Client: The target is UPF0147 protein PYRAB16980: MSDVEERINQIIQVLREQVVQDTAVPRNIRRAAEQAIEALMNKEKEPAVRAADAIAILEEISEDPNMPLHTRTIIWEVLGALEQIK

The starting nanobody, numbered sequentially along its chain, is: QVQLQESGGGLVQPGGSLRLSCAASGFTPSTYVDSWVRQAPGEGREWVSSITSILGFTYYADSVKGRFTIARDNVKNTLYLLMDSLKSDDTAVYYCARTGLGRRPGDPDYWGQGTQVTVSS

In silico complex, binder last:
Amino acid sequence: MSDVEERINQIIQVLREQVVQDTAVPRNIRRAAEQAIEALMNKEKEPAVRAADAIAILEEISEDPNMPLHTRTIIWEVLGALEQIK
Amino acid sequence: QVQLQESGGGLVQPGGSLRLSCAASGFTPSTYVDSWVRQAPGEGREWVSSITSILGFTYYADSVKGRFTIARDNVKNTLYLLMDSLKSDDTAVYYCARTGLGRRPGDPDYWGQGTQVTVSS
Repeated sequence: MSDVEERINQIIQVLREQVVQDTAVPRNIRRAAEQAIEALMNKEKEPAVRAADAIAILEEISEDPNMPLHTRTIIWEVLGALEQIK
Repeated sequence: QVQLQESGGGLVQPGGSLRLSCAASGFTPSTYVDSWVRQAPGEGREWVSSITSILGFTYYADSVKGRFTIARDNVKNTLYLLMDSLKSDDTAVYYCARTGLGRRPGDPDYWGQGTQVTVSS
């Protein structure tokens, strides 16, 4: 598995375990994380395109006032990691 | 009073290894990015590596990728740089730095005083 695919898999695992599965996180944010995961899993596209699609999805909810603070810091680090995938 | 304090520098032969440490004290709990930055004699500062505080994502400059490893011990509040396969070009003062919450690295808010690494035969 390439280093880029390993990083994508790390991001998927983080989104699933720390956002999607956290019932304290509002449903719209959990659904955005699920959609970002689906975009990242789409191996028909190049990694940079998969990352860009996931960024677009997550940025739509990044300023949601109902997002818990710990979730906001997770999303922030995920966005930073995605931006490094070229 | 917040403080970053580096240690572990020294003189080493080419191909050798060193572990740098950076002890952090006095910081309130927060989210941050910790970095190693080096400065060779007569040159500007060169970013080396970073690690994020929540997810532990690591980043490396191309010049050190595969040879250096950044790590963090959250219990000891200590940042490490494990340097292997050292070359003369790695000779520099190594600083640890901390950048507060943000989507990407900016100019660090806090700097240590630096520790000298010299790679010489």

Consultant: Every structure and binding effect here is inferred by computation, not measured.

Client: What does T52S in the binder's CDR2 do?

Consultant: Predicted affinity rises, and this mutant becomes the current lead. Like threonine, serine rests against target E77 and hydrogen-bonds to it. The gain may come from the surroundings, where binder I54, L55 and L101 newly meet target I74, I11 and T73, respectively.

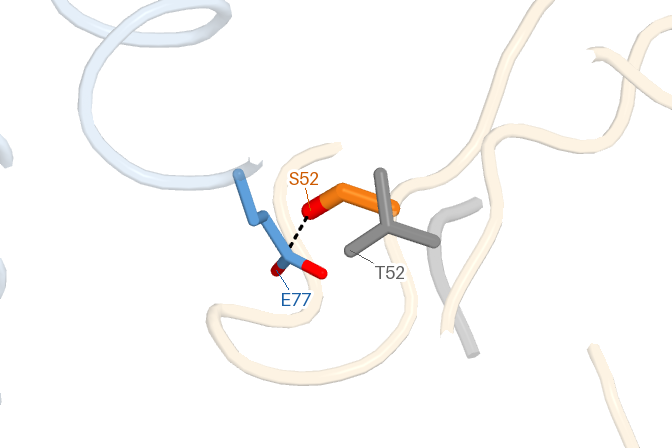
T52S beside target E77, with the old side chain in gray, the new one in orange and the target residue in blue. Dashes in these pictures mark polar contacts in a single prediction; only those that persist from model to model count as bonds in the text.

Client: What about L101E in CDR3?

Consultant: Predicted affinity is essentially unchanged, so the current lead stays. Glutamate keeps leucine's contacts with target L69 and T73 and adds a hydrogen bond to target H70, while the backbone of binder G102 bonds to T73. These bonds may only repay the cost of drawing a charged group out of water.

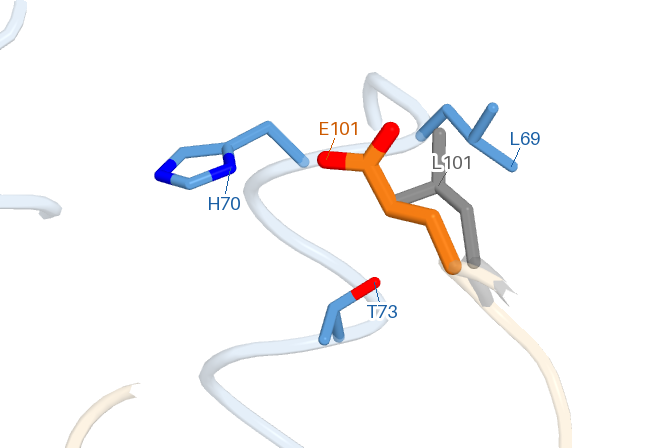
L101E with target L69, H70 and T73, the old binder overlaid on the new pose.

Client: And V33S in CDR1 together with S52Y?

Consultant: This is a far better predicted binder, and it becomes the current lead. Valine had no stable target contact, whereas binder S33 hydrogen-bonds to target E77. Binder Y52 gives up serine's bond to E77 but spreads across target E77, G80 and A81, where the small glycine and alanine plausibly leave room for a ring. Binder P105 also reaches E77, and target T73 trades its contact with binder L101 for a bond to the G102 backbone. The substitutions come together, so neither can take the credit alone.

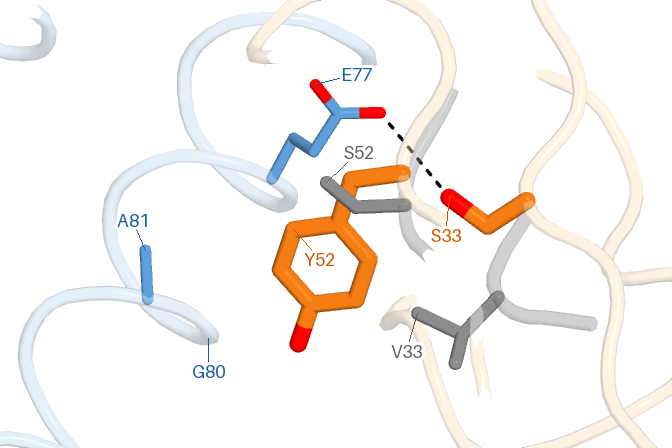
S52Y and V33S with target E77, G80 and A81.

Client: How does F57W in CDR2 fare?

Consultant: Predicted affinity falls sharply. Tryptophan covers target R7, Q10, I11 and A81 as phenylalanine does, and adds a hydrogen bond to Q10. However, binder L55 no longer nestles against target I11 and E77, and the backbone of binder T58 loses its bond to R7. The larger ring seems to disturb its neighbors.

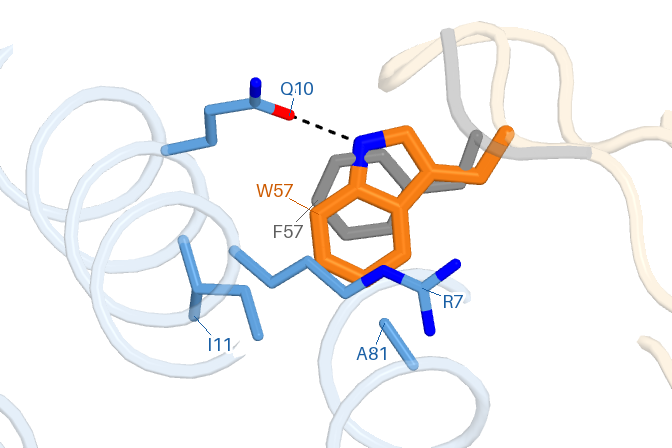
F57W with target R7, Q10, I11 and A81.

Client: What happens with F57S?

Consultant: It is a much poorer predicted binder than the current lead. Serine holds none of the ring's contacts, probably because it is too short and polar. The binder's backbone gains a bond from L55 to target Q10 but loses the one from T58 to target R7.

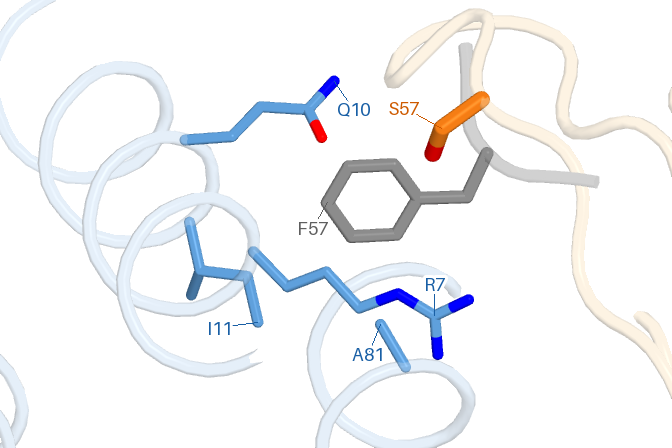
F57S shown with target R7, Q10, I11 and A81.

Client: And F57M?

Consultant: Predicted affinity falls steeply. The mutant cannot be placed reliably on the target, so there are no trustworthy contacts to explain the result. A flexible chain may be a poor substitute for a rigid, flat ring, even though both are hydrophobic.

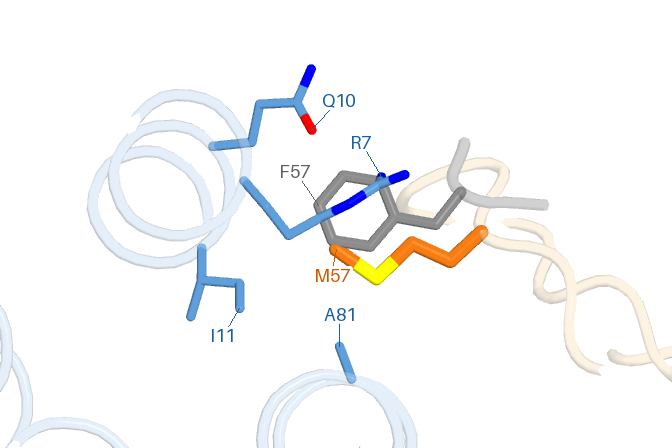
F57M near target R7, Q10, I11 and A81.

Client: What about S33N combined with Y59N in CDR2?

Consultant: The pair makes a poorer predicted binder. Binder N33 still hydrogen-bonds to target E77 and now leans on it too. Binder N59 keeps the bond to target R7 and the contact with target Q84, but lacks tyrosine's packing against R7. Binder P105 leaves E77, while L55 and L101 gain target V78 and T73. The missing ring may matter, but the substitutions' effects cannot be separated.

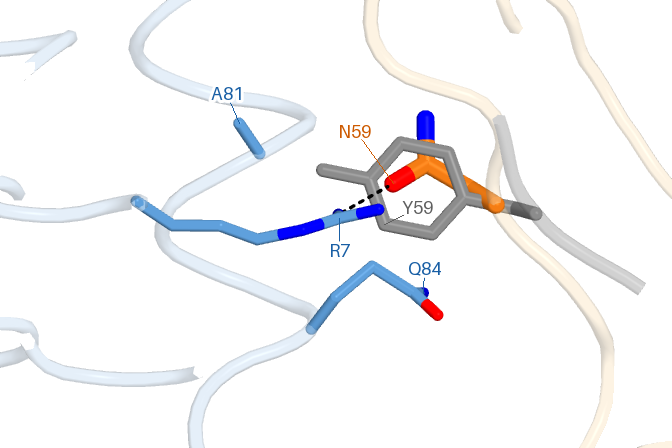
Y59N with target R7, A81 and Q84.

Client: How does F57H compare?

Consultant: Predicted affinity falls far below that of the current lead. Histidine stays against target R7 and I11 and hydrogen-bonds to target Q10, but loses the close fit with Q10 and A81. A smaller, more polar ring apparently fills this site less well.

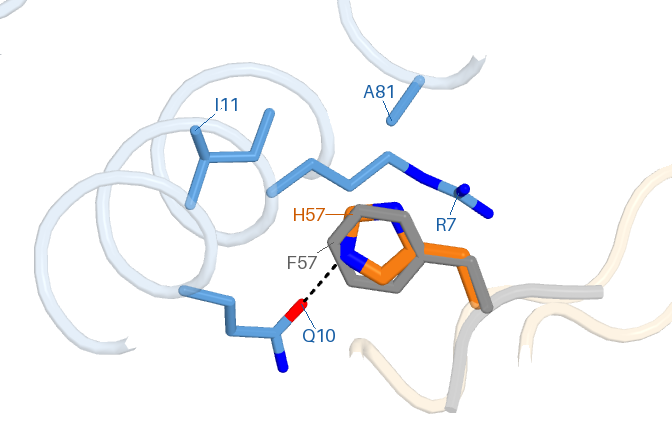
F57H alongside target R7, Q10, I11 and A81.

Client: What do Y59R and L101N do together?

Consultant: They give a far poorer predicted binder. Binder R59 retains target Q84 but loses target R7, whose positive charge may repel it. Binder N101 exchanges a hydrophobic contact with target L69 for a hydrogen bond to target T73.

Binder I54 and L55 gain target H70 and V78, but L55 leaves target I11, binder P105 leaves target E77, and the salt bridge from binder R104 to target E83 breaks. Either substitution, or both, could be responsible.

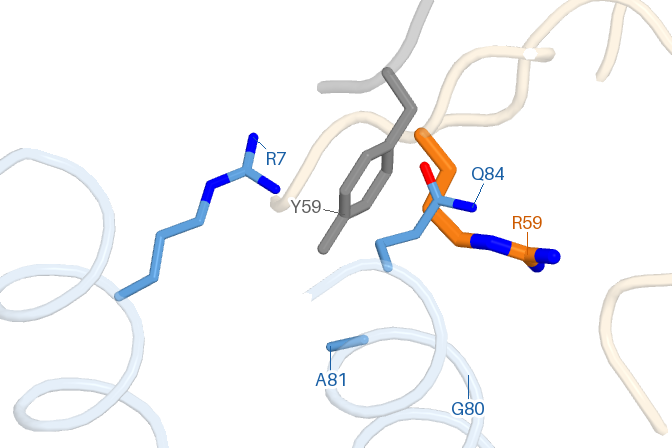
Y59R with target R7, G80, A81 and Q84.

Client: And I54L in CDR2?

Consultant: There is a large fall in predicted affinity. Leucine keeps the contacts with target I74 and E77 and the backbone bond to E77, but misses target T73, and binder P105 slips off E77. Leucine and isoleucine are the same size, which suggests that where the side chain branches matters here.

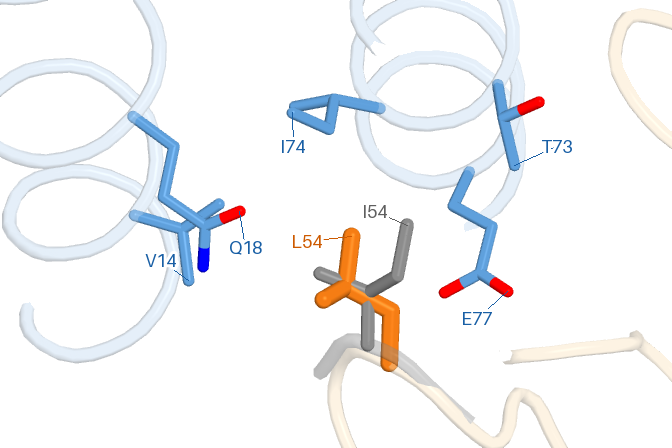
I54L with target V14, Q18, T73, I74 and E77.

Client: What is the effect of R103Y in CDR3?

Consultant: Predicted affinity falls. Arginine and tyrosine both only graze target W76, so their own contacts explain little. The cost may be indirect, since neighboring binder R104 loses its salt bridge to target E83.

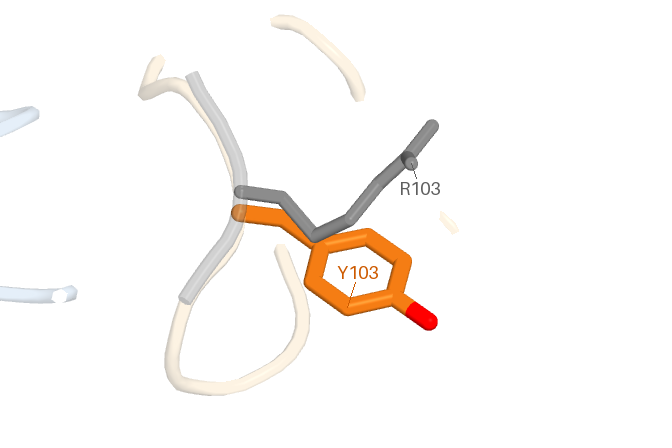
R103Y, with no target residue near enough to be drawn.

Client: What about F57E?

Consultant: This mutant is a much poorer predicted binder. Its position on the target is too uncertain to read contacts from. Target R7 might seem a natural partner for glutamate, but phenylalanine also covers the nonpolar target I11 and A81, where a charge is probably unwelcome.

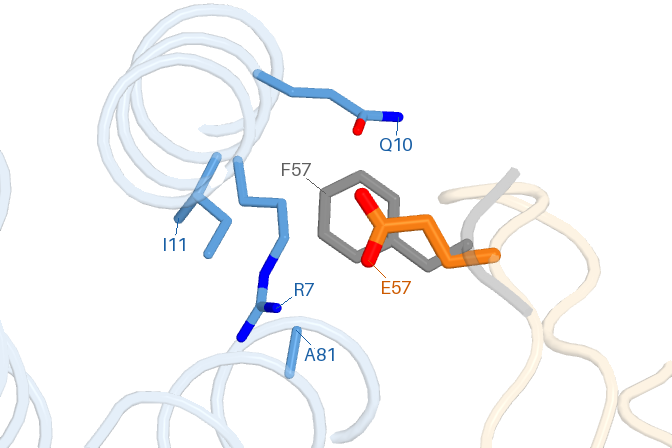
F57E near target R7, Q10, I11 and A81.

Client: And F57I?

Consultant: Predicted affinity falls a long way. Isoleucine touches target R7 but no longer reaches Q10, I11 or A81. Being hydrophobic appears insufficient without the ring's reach and flat face.

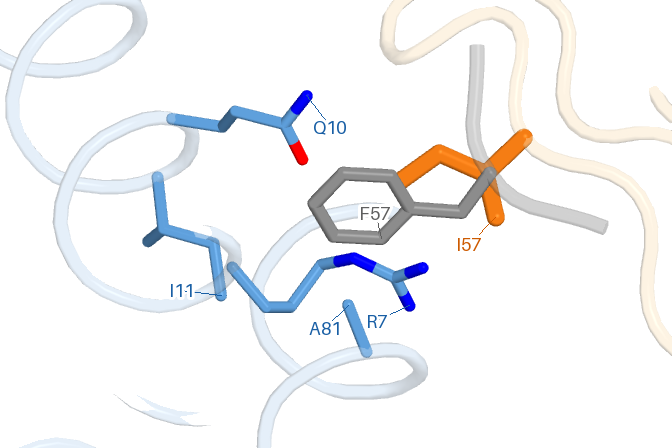
F57I with target R7, Q10, I11 and A81.

Client: How does F57N turn out?

Consultant: It is a far poorer predicted binder. Of the ring's partners, asparagine keeps only target A81. Binder L55 picks up target Q10 and V78 and a backbone bond to target R7, but binder S33 loses its bond to target E77, and binder Y52 leaves target G80 and A81. Removing the ring seems to shift the wider interface.

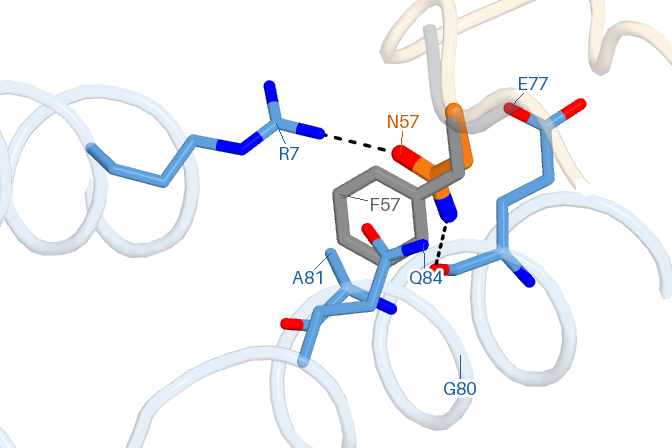
F57N with target R7, E77, G80, A81 and Q84, the old binder overlaid on the new pose.

Client: What about R103N with P105L, both in CDR3?

Consultant: Together they lower predicted affinity. Binder N103 merely brushes target W76, as arginine does, while L105 loses proline's hold on target W76 and E77. Proline's contacts and its stiffening of the loop are plausible things to miss, though this mutant does not isolate them.

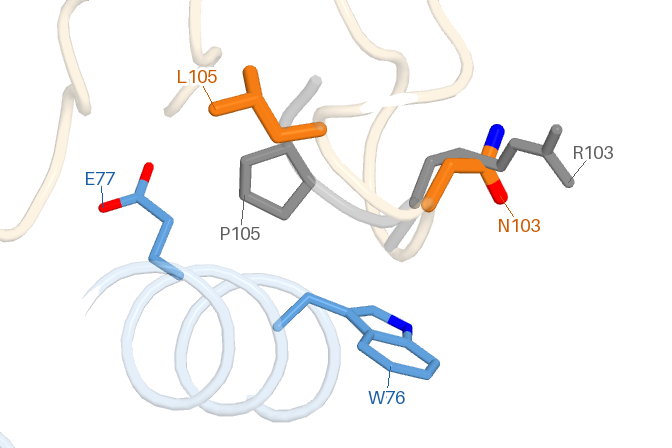
P105L and R103N with target W76 and E77.

Client: What does G102T do in the same loop?

Consultant: The result is a poorer predicted binder. Glycine's backbone bond to target T73 gives way to glancing contacts with target L69, R72 and W76, and a new salt bridge from binder R104 to target E59 does not compensate. Glycine may permit a backbone shape that threonine resists.

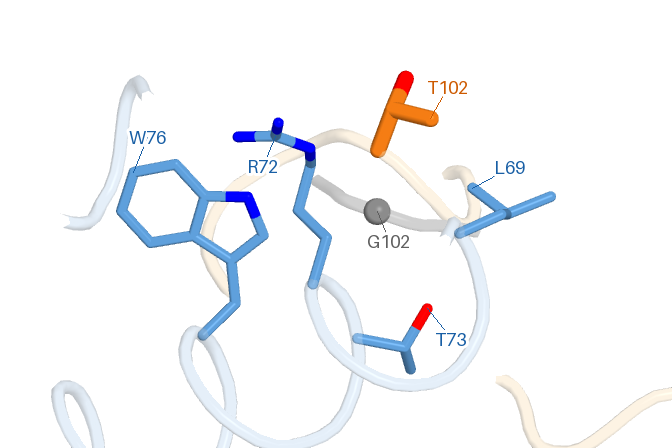
G102T with target L69, R72, T73 and W76.

Client: And I54R?

Consultant: Predicted affinity falls greatly. Arginine preserves the contacts with target I74 and E77, including the backbone bond, and adds a hydrogen bond to target Q18, while binder L55 gains target V78. Like leucine, however, it loses target T73. Isoleucine's fit seems worth more than the added polar bond.

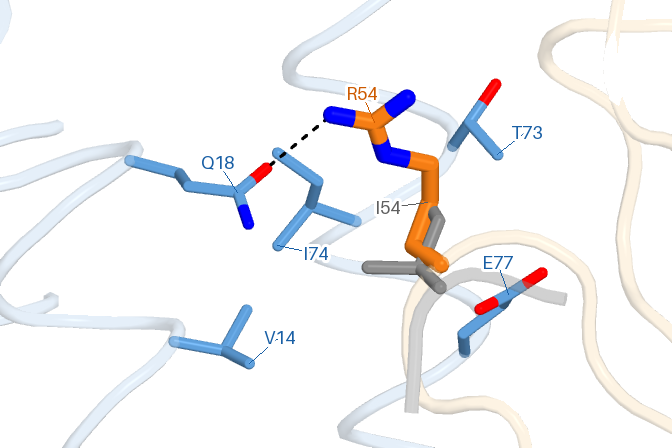
I54R with target V14, Q18, T73, I74 and E77.

Client: What happens with D34M in CDR1?

Consultant: Predicted affinity rises, making this mutant the current lead. Neither aspartate nor methionine has a lasting contact with the target, but binder L55 gains target V78 and binder Y59 gains target A81. This position usually points into a nanobody's core, so a hydrophobic side chain may support the loops better than a charged one.

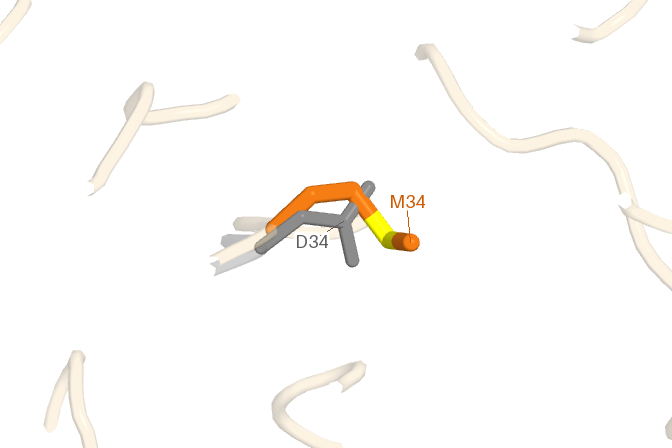
D34M, with no target residue near enough to be drawn.

Client: Which design is best overall?

Consultant: The one carrying V33S, D34M and T52Y, the last by way of serine. It is a far better predicted binder than the start, and its interface is modelled with confidence: QVQLQESGGGLVQPGGSLRLSCAASGFTPSTYSMSWVRQAPGEGREWVSSIYSILGFTYYADSVKGRFTIARDNVKNTLYLLMDSLKSDDTAVYYCARTGLGRRPGDPDYWGQGTQVTVSS

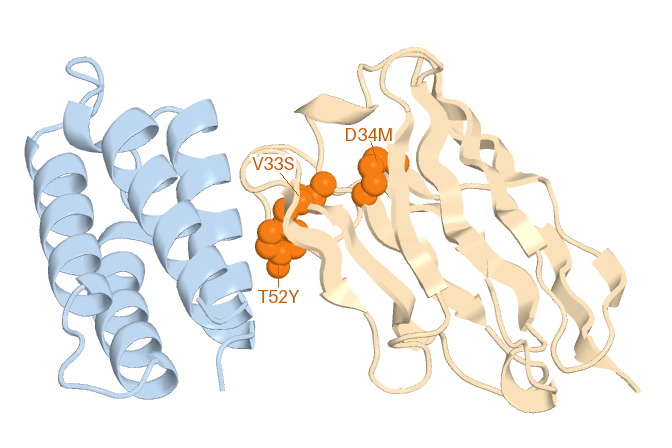
The whole final complex, with the target in pale blue, the binder in pale orange and the side chains that differ from the start as orange spheres.

Client: What does this target want from a binder?

Consultant: The predictions favor hydrogen bonds to target E77, surrounded by closely fitting nonpolar side chains. The bonds come from binder S33 and S53 and the backbone of binder residues 53 to 55. Around them, binder Y52 lays an aromatic ring over target G80 and A81, binder I54 fits target T73 and I74, and binder L55 covers target I11, V14 and V78.

At binder position 57, phenylalanine spans target R7, Q10, I11 and A81 and is strongly favored over every replacement tried. The binder's T58 backbone and Y59 also hold R7. In CDR3, the favored arrangement has G102 bonding to target T73, a positive R104 pairing with target E83, and P105 against target W76 and E77. Binder position 101 accepts leucine or glutamate, and position 34 prefers methionine to aspartate.

The predictions argue against replacing binder F57 or I54, even with similar residues, and against G102T or R103Y. Replacing binder Y59 or P105 also looks unfavorable, though only paired substitutions speak to that. An extra hydrogen bond is generally a poor trade here when it costs close packing.